Mutations in a minibinder against a pyridoxamine 5'-phosphate oxidase family protein

The target is a pyridoxamine 5'-phosphate oxidase family protein from Actinomycetes. Its site combines strands, loops and a few helical residues, offering aromatic side chains, exposed backbone, serines and scattered charges.

Target sequence: MTPRDDLAEMARHVMDSHRYLTLGTTEPDGRPRVSPVYFTHADYRDIYWVSSPTAHHSANIAERPAVALVIFDSTAPVGQGRAVYIDARASVVDDAELPRRCAEAFGRADGKGATAFEPHELRGDADLRLYHARATSHEVHIPGRDPVHGTGVDTRRPVTL

Starting minibinder, 90 residues: GDKEAKKLLKIFLKLLKKYDDEDEFLKEFTKKVIKVFKKAGFKNVNDDEIEYIVDFHIRVLMAELLEGADIDIEKAVERFLRKLVKKAKQ

Predicted starting complex, target first:
């Protein structure tokens, strides 16, 4: 495994092994807001979550779609922390795209057929909507003591996923 | 039907008071869902599918609760359970 392949695998592992991400959005006055969301992804670039359209972060995205995402395990031992940082543009999934986006967001790899949400549960008078963020960049956190990539201080490196 | 969903809502609320750990809570709640469905004689009961659907929906709702979203969590869970009961009866 080359060093670049190893960094990409570190990032993929973080994204595959966590259930929640922290979503950063921008308030109307420019103040940052952070919000936890339960997420899924398609190939690390199309990121999905389900939220109320009346939530503050949902209202922020409707007006200002640029978002930042971070996935990390705050309970990891000191010096062993890993994280992935993502810049993205986010939007609510429109009705016409819901069947395709739901299949990507909620489809089971094992082919069992069950999905967590059906398109009709995410439109009209439903309480919740599907949100989609298209990643424009990924960075992986490298602990300073990482035996392969460490330089003595914690760093962030771009990766292509 | 409605009686299984209302029973499961009461179980959901009881287990929320009992468990601090989300993973343990969902494991126990899923067990209760499957047990109630099988006892009721529902024919479309697949344990793995129920685990997947329950896990996903509840984690979404819990994240919305942590955000302080304007969602009545009890009504949202009941609505989810009614849909789950309907699917299991088919």
């Amino acid at each position: 495994m080359t060093p670049r392949d190893d960094l990409a695998e570190m990032a993929r592992h973080v994204m595959d092994s966590h259930r929640y991400l922290t979503l950063g959005t921008t308030e109307p006055d420019g103040r940052p807001r952070v919000s936890p969301v339960y997420f899924t992804h398609a190939d690390y670039r199309d990121i999905y979550w389900v939220s109320s359209p009346t939530a503050h972060h949902s209202a922020n995205i409707a007006e200002r779609p640029a978002v930042a995402l971070v996935i990390f395990d705050s309970t990891a031992p000191v010096g062993q922390g890993r994280a992935v940082y993502i810049d993205a543009r986010a939007s609510v999934v429109d009705d016409a795209e819901l069947p395709r986006r739901c299949a990507e967001a909620f489809g089971r790899a094992d082919g069992k057929g069950a999905t967590a949400f059906e398109p009709h549960e995410l439109r009209g008078d439903a309480d919740l909507r599907l949100y989609h963020a298209r990643a424009t960049s990924h960075e992986v956190h490298i602990p300073g003591r990482d035996p392969v990539h460490g330089t003595g201080v914690d760093t962030r490196r771009p990766v292509t996923l | 039907g409605d009686k299984e969903a209302k029973k499961l809502l009461k179980i959901f609320l009881k287990l929320l008071k009992k468990y601090d750990d989300e993973d343990e809570f969902l494991k126990e709640f899923t067990k209760k869902v499957i047990k109630v469905f099988k006892k009721a004689g529902f024919k479309n009961v697949n344990d793995d599918e129920i685990e997947y659907i329950v896990d996903f929906h509840i984690r979404v709702l819990m994240a919305e609760l942590l955000e302080g979203a304007d969602i009545d969590i009890e009504k949202a869970v009941e609505r989810f359970l009614r849909k789950l009961v309907k699917k299991a009866k088919q």

The binder's third helix makes most of the contacts, with help from the second and fourth. All structures and binding effects here are computed rather than measured, and may be mistaken. Each mutant is made from and compared with the reference, the best design so far.

The first mutant is Y52F, and of the two, the reference is the better predicted binder. On the third helix, Y52 hydrogen bonds to the backbone of target F106 and lies against target R108 and A114 to A116. Phenylalanine only grazes this loop, suggesting that the hydroxyl holds the ring in place.

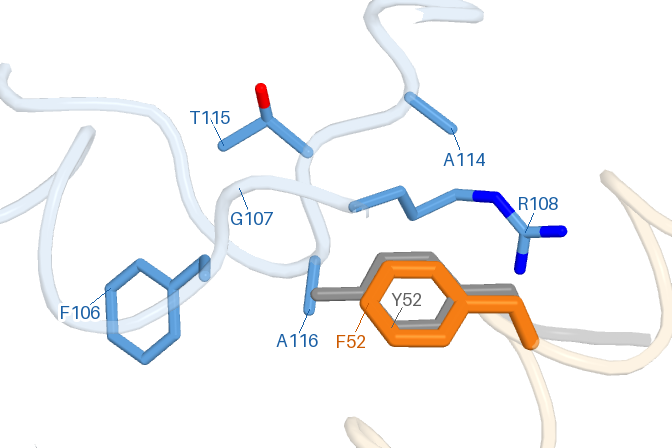
Y52F near target F106, R108 and A116, with the old side chain gray, the new one orange and target residues blue. The close-ups each come from a single predicted structure, whose polar contacts are dashed; the discussion ignores those that don't recur across predictions.

With L66M and E67R, both on the third helix, the modelled interaction is essentially unaffected, so the reference stays. Methionine loses a faint contact with target P36. Arginine gives up a salt bridge to target R33 and a hydrogen bond to target S35, but bonds to the target's P36 backbone, perhaps in compensation.

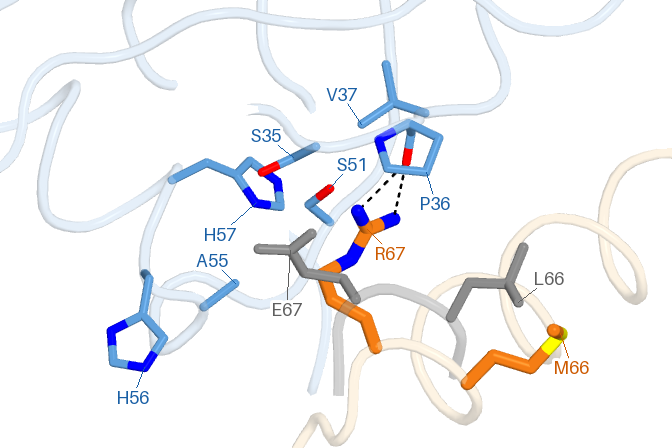
L66M and E67R with target S35, P36 and H57.

L16K has lower predicted affinity than the reference. Neither residue at this first-helix position makes lasting contact with the target, so direct contacts do not explain it. Lysine may disturb the binder's own packing.

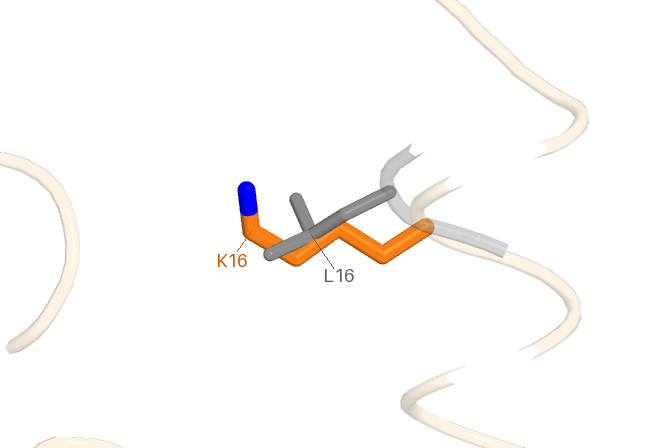
L16K, with no target residue near enough to draw.

The E49K and K87L mutant is expected to bind less strongly. Third-helix E49 rests against target A114, whereas lysine only brushes target K112, and nearby binder Y52 loses its hydrogen bond. Position 87, on the fourth helix, has no stable contact either way. That points to E49K, though the mutations are not separated.

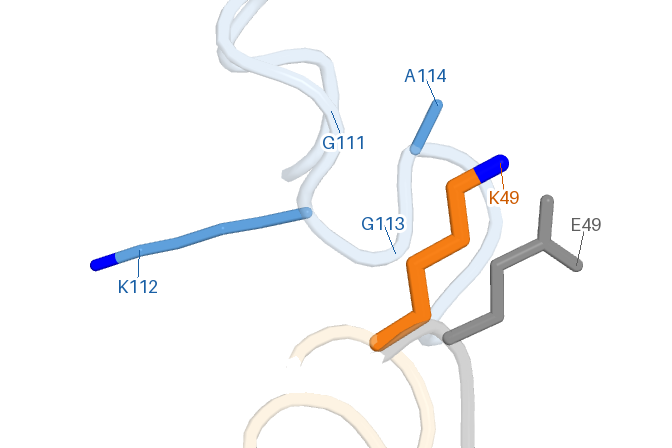
E49K beside target G111 to A114.

The model says H57K with R79K weakens the interface. On the third helix, K57 keeps histidine's hydrogen bond to the target's A116 backbone and adds a salt bridge to target E121. On the fourth, K79 loses arginine's bridge to target D127. Either mutation could be responsible.

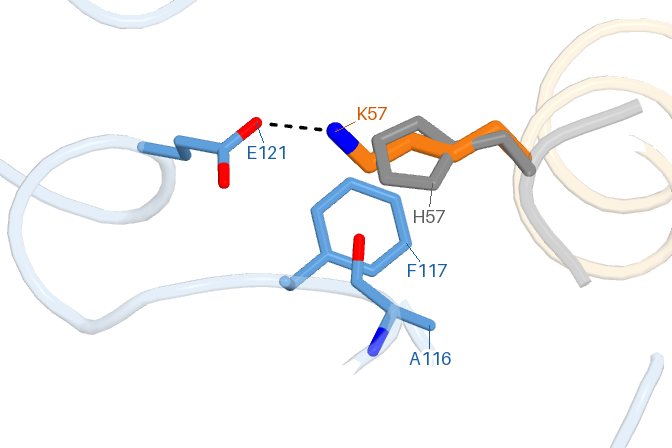
H57K with target A116, F117 and E121.

A63Y is predicted to show weaker binding than the reference. This third-helix alanine sits just off target Y20 and P36 to Y38. Tyrosine presses against target Y20, while binder D23 and R59 lose contacts with target R19. The ring may be too bulky for the space.

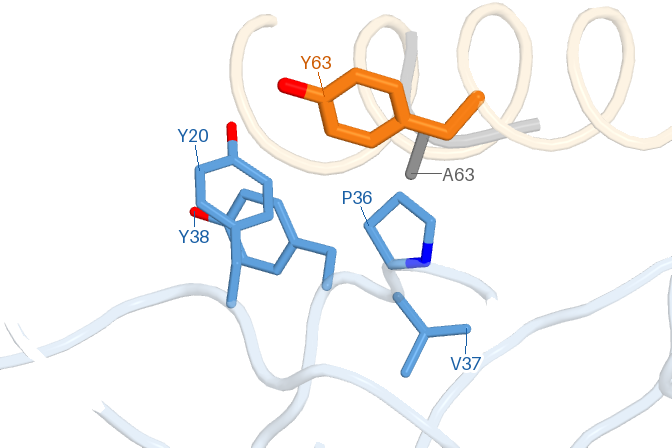
A63Y with target Y20, P36, V37 and Y38.

Between the reference and F56V, the better predicted binder is the mutant, which becomes the reference. From the middle of the third helix, valine still meets target Y38, F106, A116 and F117, though no longer T40. No contact is gained, but a smaller hydrophobic group may fit more comfortably among these rings.

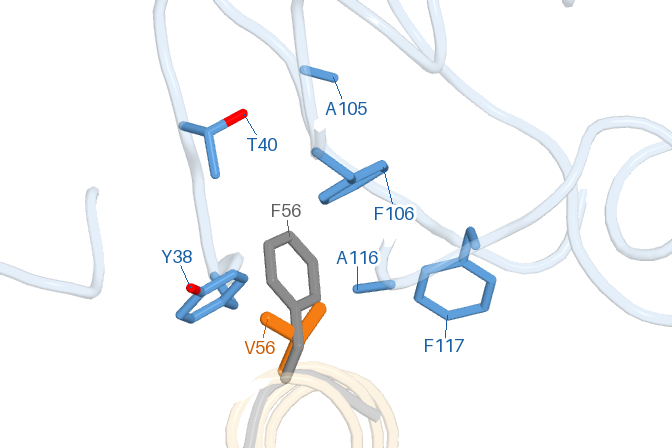
F56V among target Y38, F106, A116 and F117.

With E22K and I53E, the modelled interaction suffers greatly. On the second helix, position 22 loses its hydrogen bond to target Y20. On the third, E53 settles against target T115, which isoleucine only skimmed, possibly burying a charge. Binder V56 also loses contact with target F117, and binder E67 its bridge to target R33. Neither mutation is tested alone.

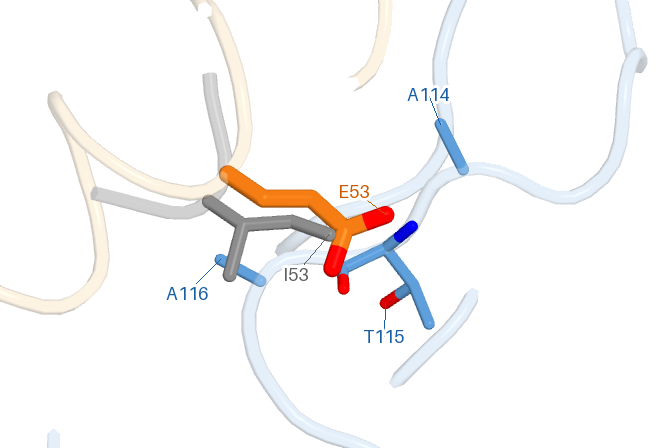
I53E beside target A114, T115 and A116.

H57W has a predicted affinity similar to the reference's and is not kept. Tryptophan preserves the hydrogen bond to the target's A116 backbone and the contact with target F117. Its extra packing against target A116 and E121 brings no evident benefit.

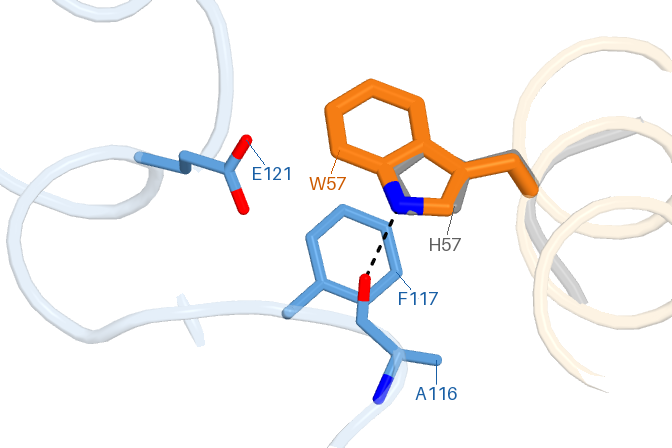
H57W with target A116, F117 and E121.

The E67D and A76Q mutant is expected to bind more strongly, and both mutations carry forward. The shorter aspartate keeps the hydrogen bond to target S35 and moves against target P36, giving up the bridge to target R33. Fourth-helix Q76 just reaches target D127, which alanine did not. Binder A63 gains packing against target Y20, but binder E64 loses its bonds to target S51 and S52. These mixed changes do not clearly explain the gain.

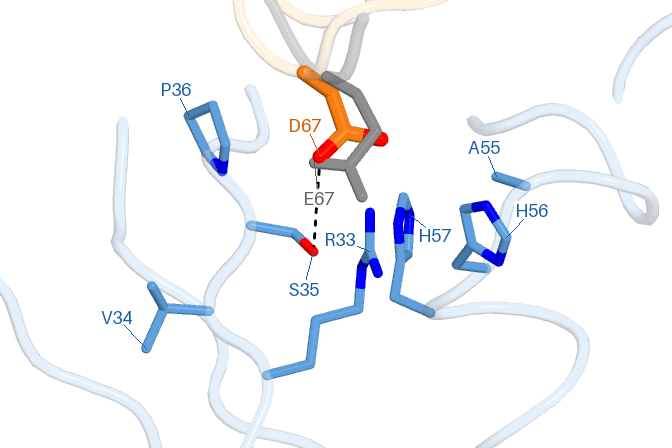
E67D with target R33, S35, P36 and H57.

The model says D67A leaves the interface about as strong, so aspartate stays. Alanine still touches target P36 but cannot hydrogen bond to target S35. Binder E64 regains its bonds to target S51 and S52, which may offset the loss.

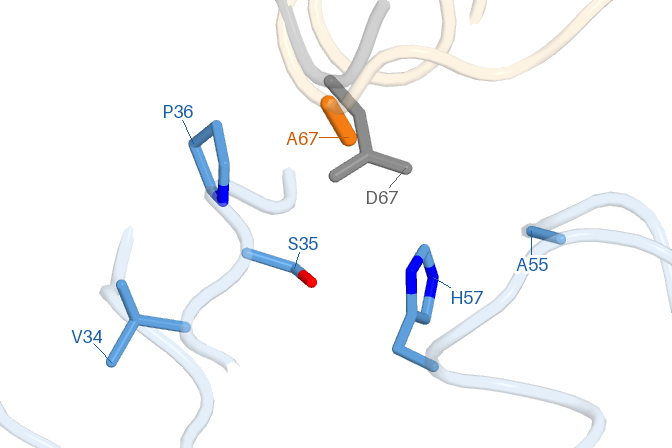
D67A with target S35, P36 and H57.

H57R is predicted to bind on par with the reference and is not adopted. Like histidine, arginine bonds to the target's A116 backbone and lies against target F117. It adds a salt bridge to target E121, which may be worth little at an exposed position.

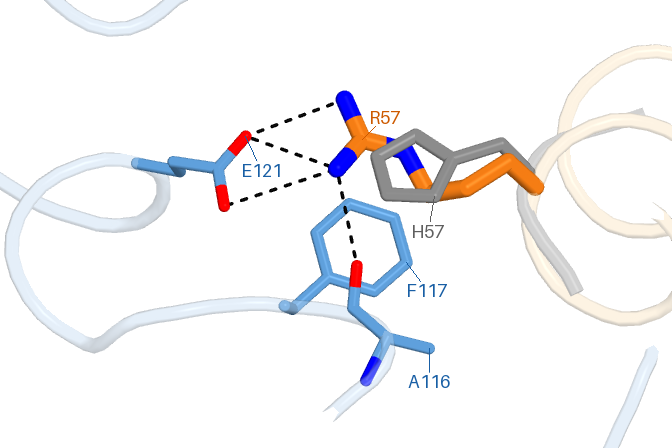
H57R with target A116, F117 and E121.

Of R79S and the reference, neither is the better predicted binder, so arginine remains. Serine loses the salt bridge to target D127, but binder Q76 forms a hydrogen bond to that same residue and may stand in for it.

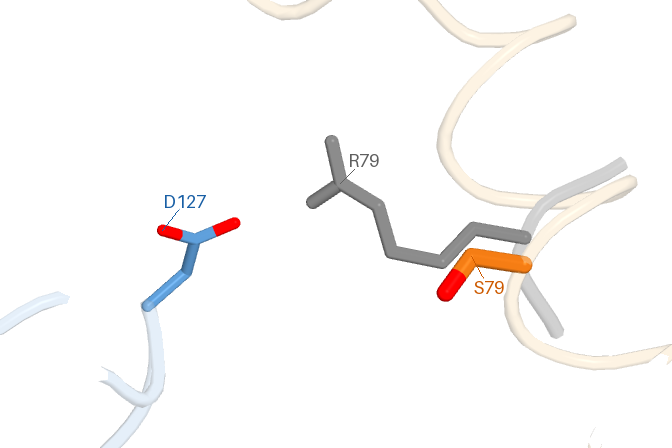
R79S near target D127.

With R59G, the modelled interaction is little changed, and the reference stands. Third-helix R59 lies against target R19, Y20 and Y38, bringing two positive charges close together. Glycine gives up most of that packing, while binder E22 and D55 gain polar contacts with target R19. The gains and losses plausibly cancel.

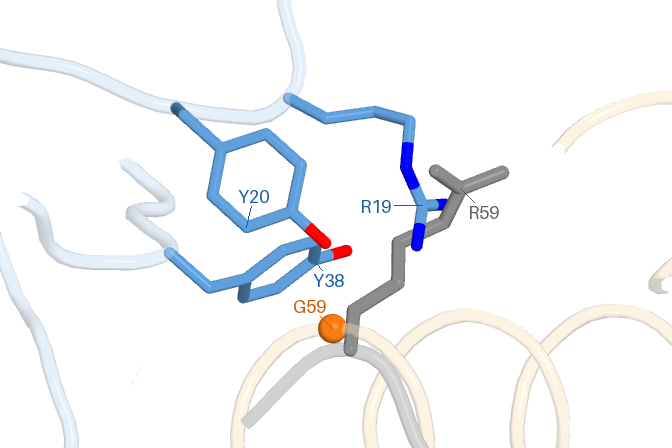
R59G with target R19, Y20 and Y38.

The E49H and R59V mutant has lower predicted affinity than the reference. Histidine shifts position 49's hydrogen bond from the backbone of target A114 to that of target K112. Valine keeps contact with target R19 and Y38 but not Y20, and binder V60 loses target Y38. Since glycine is tolerated at 59, lost arginine packing alone seems an unlikely cause.

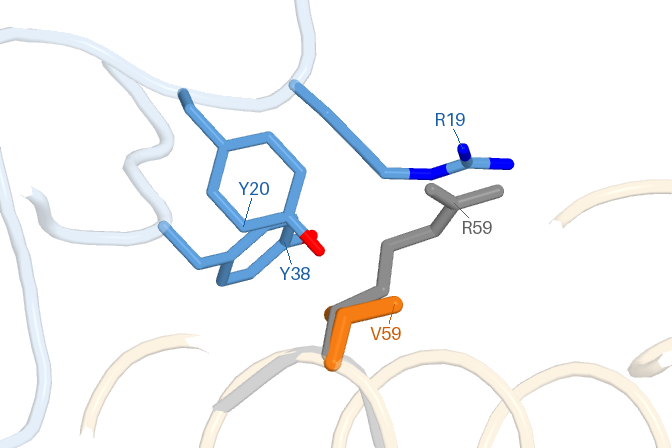
R59V with target R19, Y20 and Y38.

The F80M and V85A mutant is expected to bind more strongly and becomes the reference. Neither fourth-helix position holds a target contact before or after. Binder E64 recovers its bonds to target S51 and S52, while binder E49 loses some packing. Repacking within the binder may seat its helices better, but neither mutation can be credited alone.

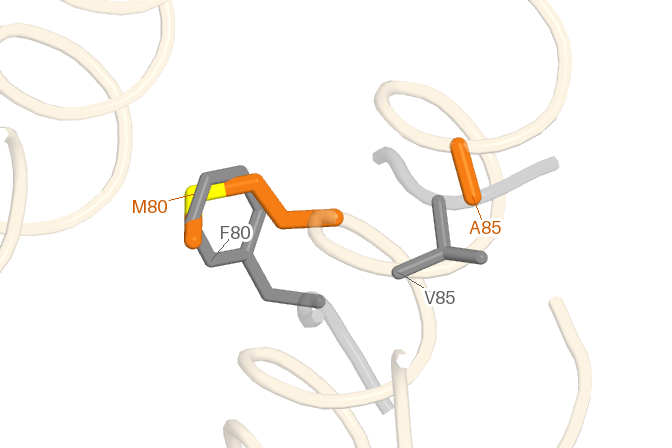
F80M and V85A, with no target residue near enough to draw.

The model says A63G with D67Q weakens the interface. Glycine loses alanine's packing against target Y20 and V37, and binder D55 loses a salt bridge to target R19. Glutamine keeps the bond to target S35 and trades one with target H57 for one with the target's P36 backbone. Glycine, which also tends to loosen helices, is a plausible but unproven cause.

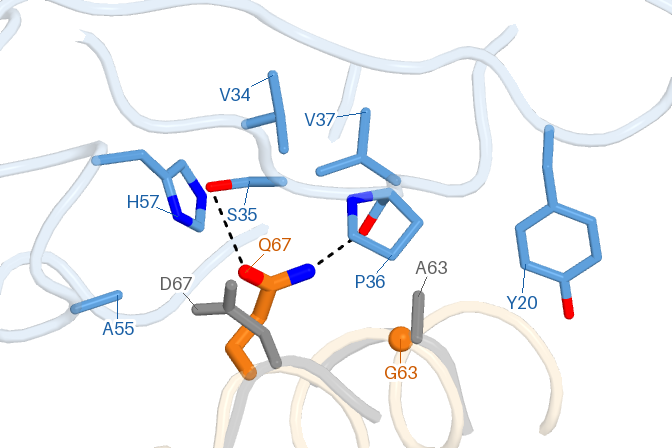
A63G and D67Q with target Y20, S35, P36, V37 and H57.

The best design overall carries F56V, E67D, A76Q, F80M and V85A. It is predicted to bind far better than the starting design, and its interface is modelled with confidence.

Final sequence: GDKEAKKLLKIFLKLLKKYDDEDEFLKEFTKKVIKVFKKAGFKNVNDDEIEYIVDVHIRVLMAELLDGADIDIEKQVERMLRKLAKKAKQ

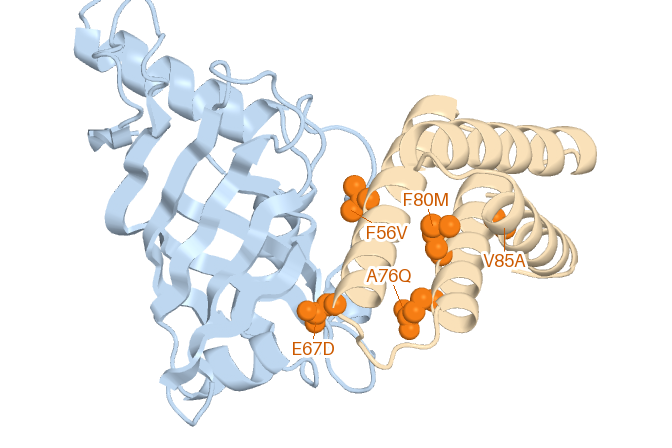
The final complex, with the target pale blue, the binder pale orange and side chains that differ from the start as orange spheres.

The predictions favor a binder whose third helix carries the interface, with compact hydrophobic side chains facing the target's aromatic residues. Binder V56 and V60 meet target Y38 and F117, and binder A63 fits against target Y20 and V37. Hydrogen bonds flank this patch. Position 52 prefers tyrosine to phenylalanine, and position 57 accepts histidine, tryptophan or arginine as a donor to the target backbone. Binder E64 and D67 reach the target's serines, although alanine does about as well at 67.

Individual salt bridges to target R33, E121 and D127 appear to matter less, while positions away from the target can still count, as the smaller pair at binder 80 and 85 suggests. The predictions argue against tyrosine at 63 and lysine at 16. They also disfavor glycine at 63, charge reversals at 22 and 49, and a new charge at 53, though each of these is seen only in a double mutant.